Scientist: The target is a putative tRNA (cytidine(34)-2'-O)-methyltransferase: MSETPDPRTDWRPHVADPAARPPSTLPHVVFFEPRIPGNTGNAIRLAAVTGARLHLVEPLGFDLDEPKLRRAGLDYHDLASVEVHADLDAALATLPGRVFAFTTRATTSFTDVTYRPDDVLLFGPEPTGLPDDVLAHERITDQLKIPMLPGRRSLNLTNAASIAVYEAWRQTGFAGGT

The starting binder is a 67-residue minibinder: MTLEELFERALKDFRIRYLASGKYKLLLVEPAGEYDPEKDTVAHFNFFAVDKETRQLIVFPAKVRVN

Computed backbone of the complex, before any changes:
């Protein structure tokens, strides 16, 4: 028995169109297996506002068969560049640049790198961070940390990504921004 | 009607129209704008899904009427 569309709901689907934004001078951002939908939503907004190019590596650790309504106003969602990849190797095959894995265990500060537009900033899942086999991946150029006060828990995934993206953008003098 | 009830209406319809084909993977849903159940007869949502073939984000804005 098939169900029928509800005439009380109108839809206007469209592809998010990054062509309406200026060419990016910012690195790619990769979320490895993100678990919290709110962080992914906030990252889409970050991508839309800054021009950073967002990549999500499956599995996405939230229940897509039983989605829950979130509170957040996404403006500019049609300006975000977002791709989803089946695994890390699939993502990196499309991303030839240097790969910087963000981990609290690193000794190199994220500010010690002079970023390039083809660089890849790699962030791990919220509960655990990047697993050891990802940190050992042959494509990793270096591991970076965002400094914190001693004895503190890790930053929220999207906060960490935002800080790193804005440092890279700052290095360009916030090119294209106001 | 509550915003949650209108969301469930939209989600049911999204499943019928878009998810049944297997072409899309629903990523997240957000309200678009404000909705006052005492005054408004329409709610808006943005459904974000990934086209499994192209791996690109597709935005599905929904306008959901009470009646």
């Amino acid at each position: 028995m098939s169900e029928t569309p509800d005439p009380r709901t109108d839809w206007r689907p469209h592809v998010a169109d990054p062509a309406a934004r200026p060419p990016s001078t910012l690195p790619h951002v990769v979320f490895f297996e993100p678990r919290i939908p709110g962080n992914t939503g906030n990252a889409i907004r970050l991508a839309a506002v800054t021009g950073a190019r967002l990549h999500l590596v499956e599995p996405l650790g939230f229940d897509l068969d039983e989605p829950k309504l979130r509170r957040a106003g996404l403006d500019y969602h049609d300006l975000a560049s977002v791709e989803v990849h089946a695994d890390l190797d699939a993502a990196l095959a499309t991303l030839p640049g240097r790969v910087f894995a963000f981990t609290t265990r690193a000794t190199t500060s994220f500010t010690d790198v002079t970023y390039r537009p083809d660089d890849v900033l790699l962030f791990g899942p919220e509960p655990t961070g990047l697993p050891d086999d990802v940190l050992a991946h042959e494509r990793i150029t270096d591991q970076l940390k965002i400094p914190m006060l001693p004895g503190r828990r890790s930053l929220n995934l999207t906060n960490a990504a935002s800080i790193a993206v804005y440092e890279a953008w700052r290095q360009t003098g916030f090119a294209g921004g106001t | 009607m509550t915003l949650e009830e209108l969301f469930e209406r939209a989600l049911k319809d999204f499943r019928i129209r878009y998810l049944a084909s297997g072409k899309y993977k629903l990523l997240l849903v957000e309200p678009a704008g404000e909705y006052d159940p005492e005054k408004d007869t329409v709610a808006h949502f943005n459904f974000f899904a990934v086209d499994k073939e192209t791996r690109q984000l597709i935005v599905f804005p929904a306008k959901v009427r009470v009646n």

Colleague: Every structure and outcome here is a computed prediction, with no lab measurement behind it.

Scientist: What would you expect from E4L/R17H, in the binder's helix?

Colleague: E4 has no lasting target contact, while R17 touches the target's P5 and W11 and hydrogen-bonds to its D6 backbone. Expect weaker binding. H17 keeps both neighbours but loses the bond, perhaps because it is shorter, though E4L may also contribute.

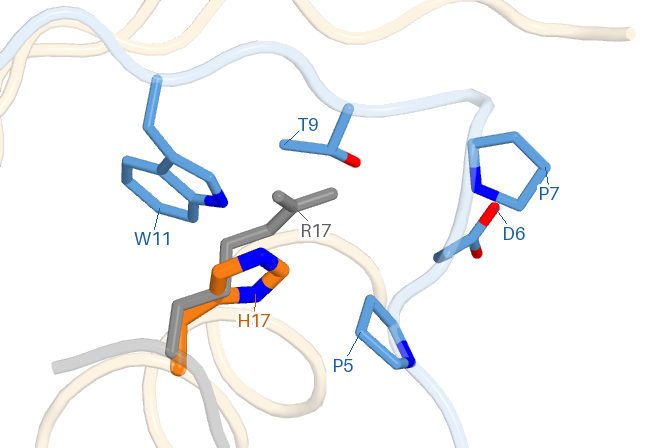
R17H near P5, D6 and W11, with the old side chain gray, the new one orange and target residues blue. Each close-up shows one of several predicted models, with close polar atoms joined by dashes; the text follows the consensus of the predictions, so the two can differ.

Scientist: Does A10H/E30R gain or lose affinity?

Colleague: A10 touches the target's W11. E30, on the first strand, lies along the target's R70, A72 and L74, hydrogen-bonding to the L74 backbone. The pair is predicted to lose affinity. H10 adds a hydrogen bond to target T9, but R30 loses its bond and brings positive charge beside R70. Repulsion is plausible, though the changes aren't separated.

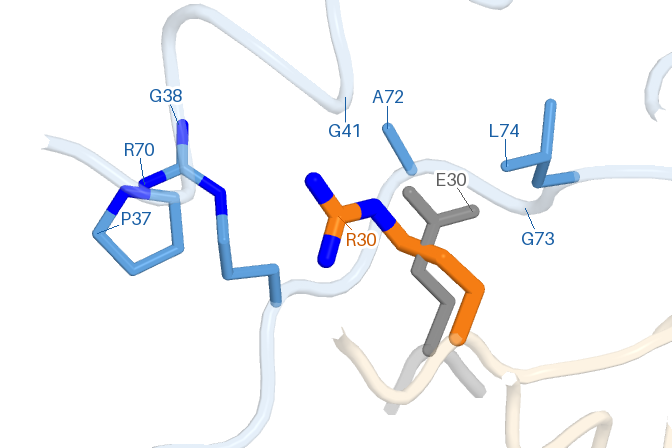
E30R near the target's R70, G73 and L74.

Scientist: Would P31I/P61E make the binder hold more firmly?

Colleague: P31, on the first strand, touches target L69. P61, on the third, meets target H14 and pairs backbones with R12. Yes, the prediction is a firmer hold, and this becomes the reference. I31 gains a backbone bond to target R70, possibly using the amide hydrogen proline lacks. E61 hydrogen-bonds to H14 and reaches target Y76. Either change could be responsible.

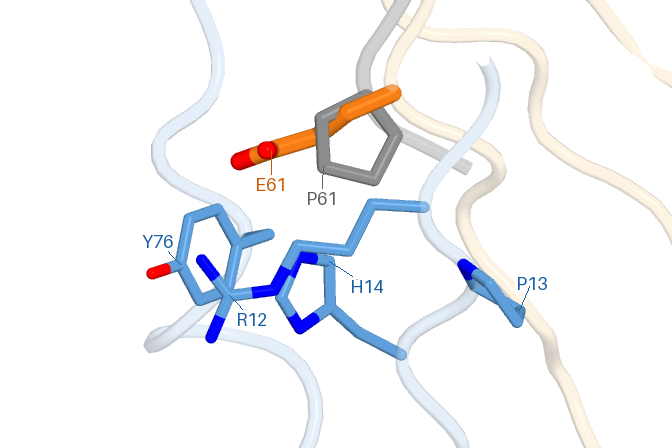
P61E near the target's R12, H14 and Y76.

Scientist: Would E30K alone give me a better binder?

Colleague: E30 now bonds to the target backbone at both G73 and L74. No, a worse one is predicted. K30 touches only G73 and makes neither bond. This loop, with R70 nearby, seems to suit an acid better than a base.

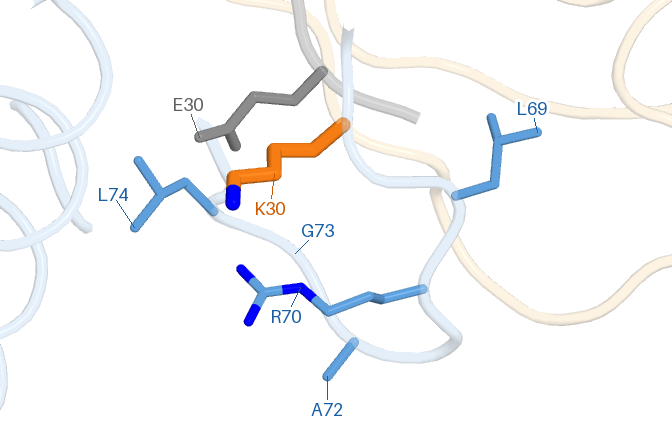
E30K near the target's R70, G73 and L74.

Scientist: With L57W, should we expect improvement?

Colleague: L57, on the third strand, rests against the target's L79 and V82. No, expect a decline. Tryptophan also reaches target I44 and V84, but binder V59 loses touch with L79. The larger ring may crowd this hydrophobic patch.

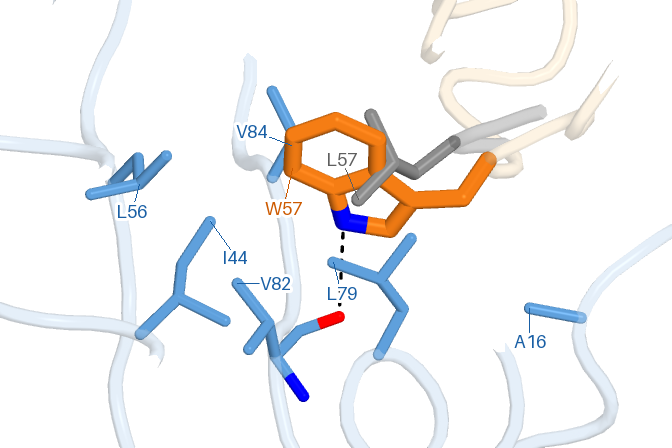
L57W near the target's I44, L79, V82 and V84.

Scientist: Does R9E/I31E leave binding intact?

Colleague: Helical R9 sits beside the target's like-charged R8, and I31 touches target R71. Yes, predicted binding is essentially untouched, so the reference stays. The glutamates form salt bridges with R8 and R71, but E9 also approaches the target's acidic D6. Gains and costs may cancel.

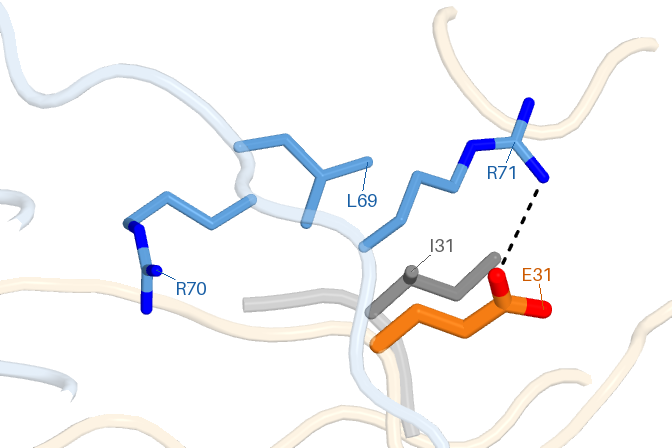
I31E near the target's R70 and R71.

Scientist: What would you expect from V59F?

Colleague: V59, on the third strand, touches the target's Y76 and L79 and pairs backbones with H14. Expect stronger binding, making this the reference. F59 keeps the pairing and lies against H14, D75 and Y76, where a broad ring probably fits better. Elsewhere, binder G33 and E34 engage target R71, and I31 gains a backbone bond to A72.

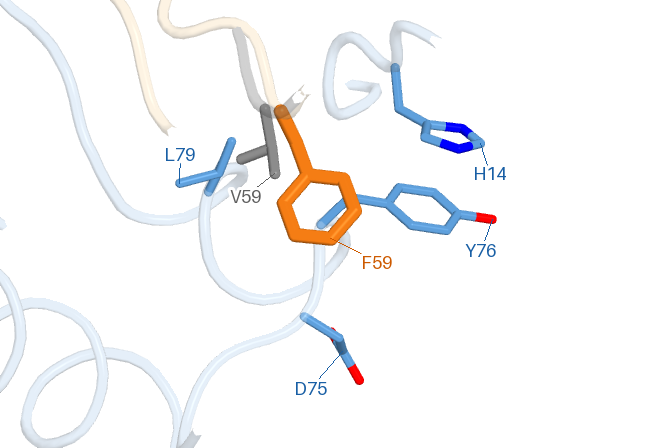
V59F near the target's H14, D75 and Y76.

Scientist: Does I31L gain or lose affinity?

Colleague: I31 touches the target's L69 and R70 and bonds to the R70 and A72 backbones. Neither, by prediction, so isoleucine stays. Leucine keeps both bonds. Since glutamate was also tolerated, alongside R9E, the backbone may matter most here.

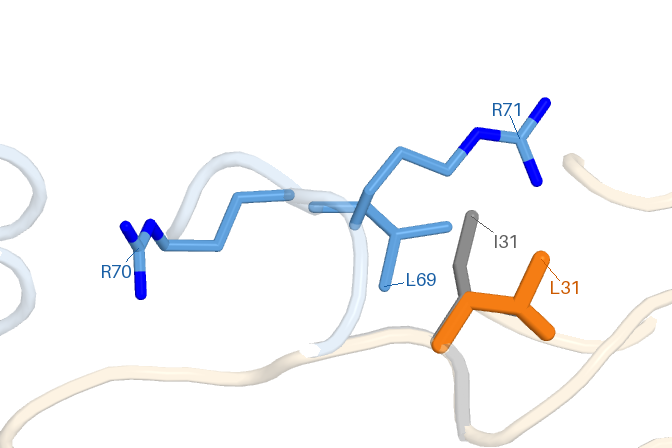
I31L near the target's L69, R70 and R71.

Scientist: Would F14M hold on more firmly?

Colleague: Helical F14 leans on target W11. No, the modelled hold is about the same, and F14 stays. Methionine still reaches W11, suggesting this hydrophobic contact needs no aromatic ring.

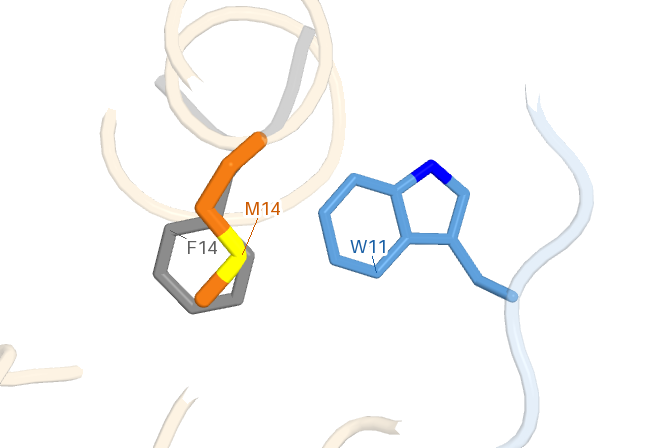
F14M beside the target's W11.

Scientist: Would ordering D13Q give me a better binder?

Colleague: Helical D13 touches target T9 and hydrogen-bonds to W11 and the D6 backbone. No, an equivalent one is predicted, so D13 stays. Glutamine keeps the D6 bond and still touches W11 without bonding to it, so that bond and the charge look dispensable.

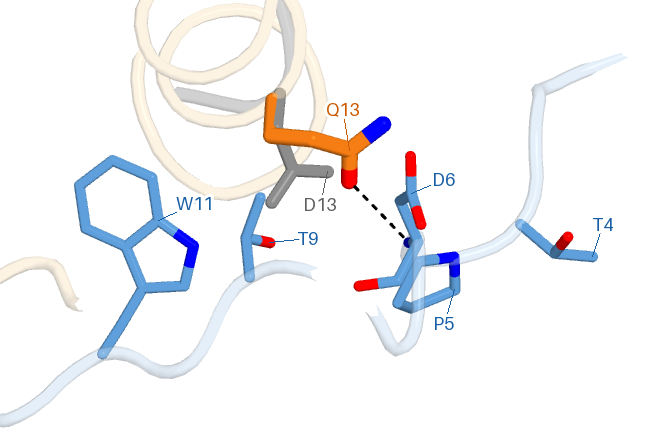
D13Q near the target's D6, T9 and W11.

Scientist: Should we expect improvement from E30K/K63Q?

Colleague: E30 still grips the target's R70–L74 loop, and K63, on the third strand, pairs backbones with target D10. No, expect a decline. Q63 keeps that pairing, but K30 loses its backbone bonds, and binder G33 and E34 release target R71. E30K is the likelier cause, given its result alone.

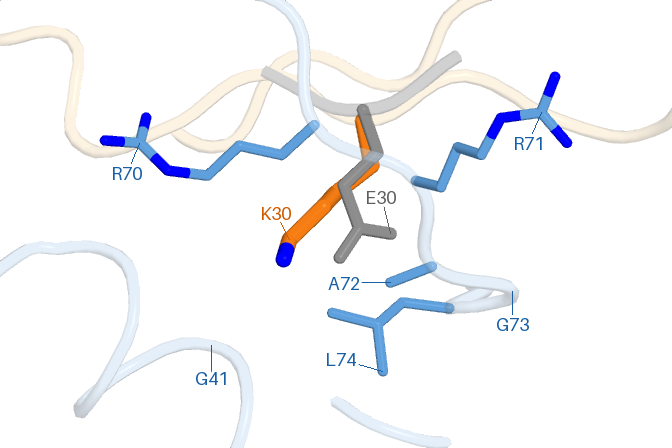
E30K near the target's R70, R71 and L74.

Scientist: Does I16V leave binding intact?

Colleague: Helical I16 lies against the target's E3, T4 and P5. Yes, predicted binding is essentially unchanged, and I16 stays. Valine reaches the same residues, so the extra carbon seems unnecessary.

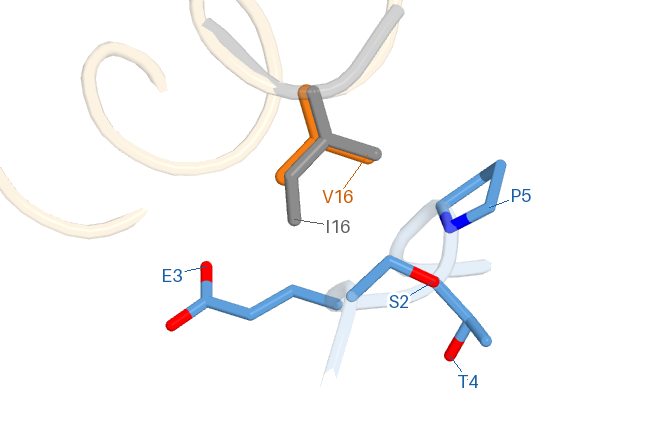
I16V near the target's E3, T4 and P5.

Scientist: What would you expect from K63E?

Colleague: K63 meets target D10 through its backbone. Expect roughly unchanged binding, so lysine stays. E63 preserves the pairing despite sharing D10's charge, and binder E61 gains a salt bridge to target R12. Charge at 63 appears secondary.

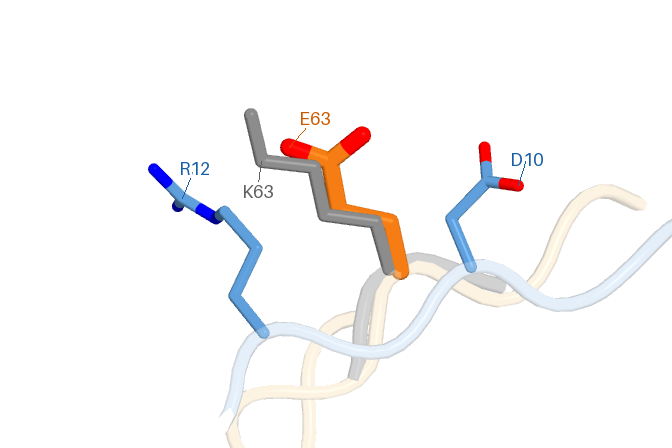
K63E near the target's D10 and R12.

Scientist: Does E30Q/L57Y gain or lose affinity?

Colleague: E30 bonds to the target's G73 and L74 backbones, while L57 nestles against its L79, V82 and V84. Predicted affinity falls sharply. Q30 loses those bonds and its contact with target R70, while Y57 keeps leucine's neighbours. Lost charge and added bulk would both fit earlier rounds, but their shares are unknown.

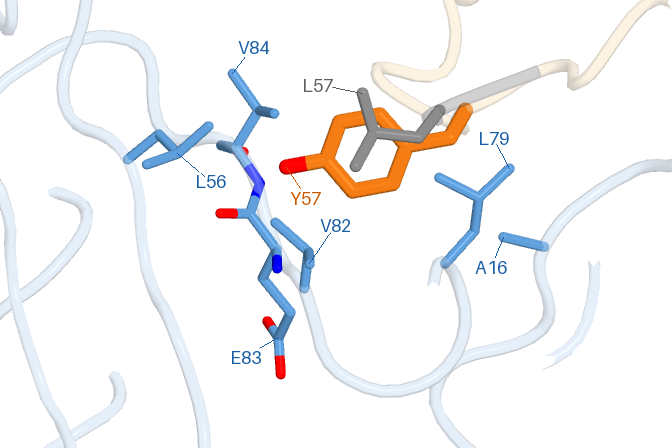
L57Y near the target's L79, V82 and V84.

Scientist: Would A62F/K63S hold the target more firmly?

Colleague: On the third strand, A62 touches target W11 and K63 pairs with D10. No, the predicted hold is far weaker. S63 keeps the pairing and F62 reaches target T9, but binder A10 loses W11 and R65 loses its salt bridge to D10. Since 63 tolerated glutamate, I suspect crowding by F62, though it isn't tried alone.

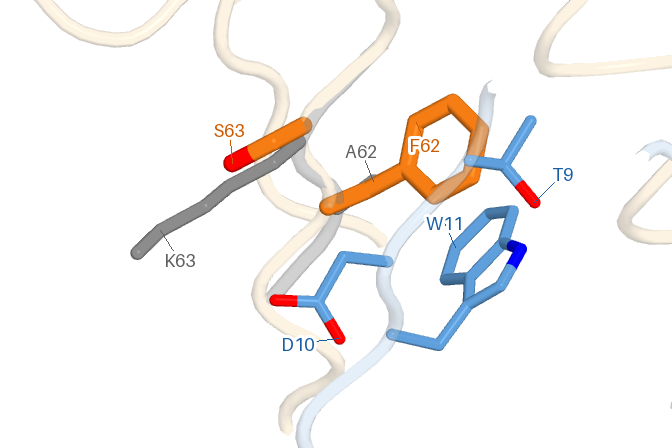
A62F/K63S near the target's T9, D10 and W11.

Scientist: Would K25Q/L27I give me a better binder?

Colleague: On the first strand, K25 hydrogen-bonds to the target's L60 backbone, and L27 touches its L60 and F62. Yes, a far better one is predicted, and it becomes the reference. Q25 keeps the bond, while I27 touches only L60, which hardly explains the gain. Binder L19, L26 and L28 newly meet the target's L64, F62 and P37, respectively, so the region may settle more snugly. Neither change can be credited alone.

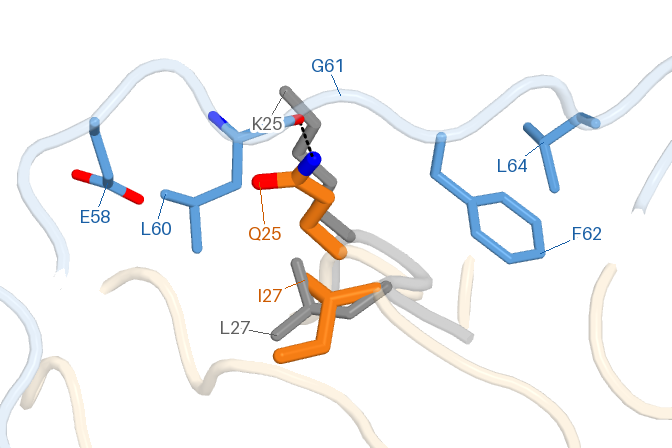
K25Q/L27I near the target's L60, F62 and L64.

Scientist: Which design comes out best?

Colleague: That one, carrying K25Q/L27I/P31I/V59F/P61E. It has a confidently modelled interface and is predicted to bind far better than the start: MTLEELFERALKDFRIRYLASGKYQLILVEIAGEYDPEKDTVAHFNFFAVDKETRQLIFFEAKVRVN

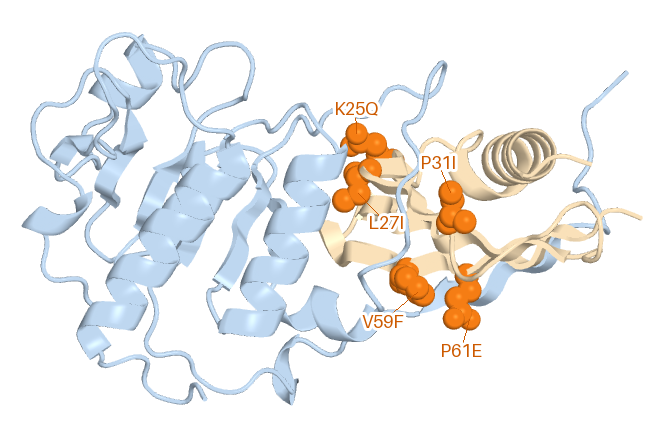
The final complex, with the target pale blue, the binder pale orange and side chains that differ from the start as orange spheres.

Scientist: So what does this target want from a binder?

Colleague: The predictions favor backbone pairing at two places: binder 59, 61 and 63 with the target's H14, R12 and D10, and binder 31 with its R70 and A72. The target's W11 is surrounded by binder residues 10, 13, 14, 17, 18, 47, 60 and 62, many of them hydrophobic.

For side chains, they favor glutamate at 30 beside the target's R70, phenylalanine at 59 against its H14 and Y76, and leucine at 57 on its L79, V82 and V84. Q25/I27 and I31/E61 are supported as pairs. Positions 13, 14, 16, 31 and 63 tolerate some variation.

They argue against positive charge at 30 and large aromatics at 57. Less certainly, because those changes come with others, they disfavor neutralizing 30, enlarging A62 or shortening R17.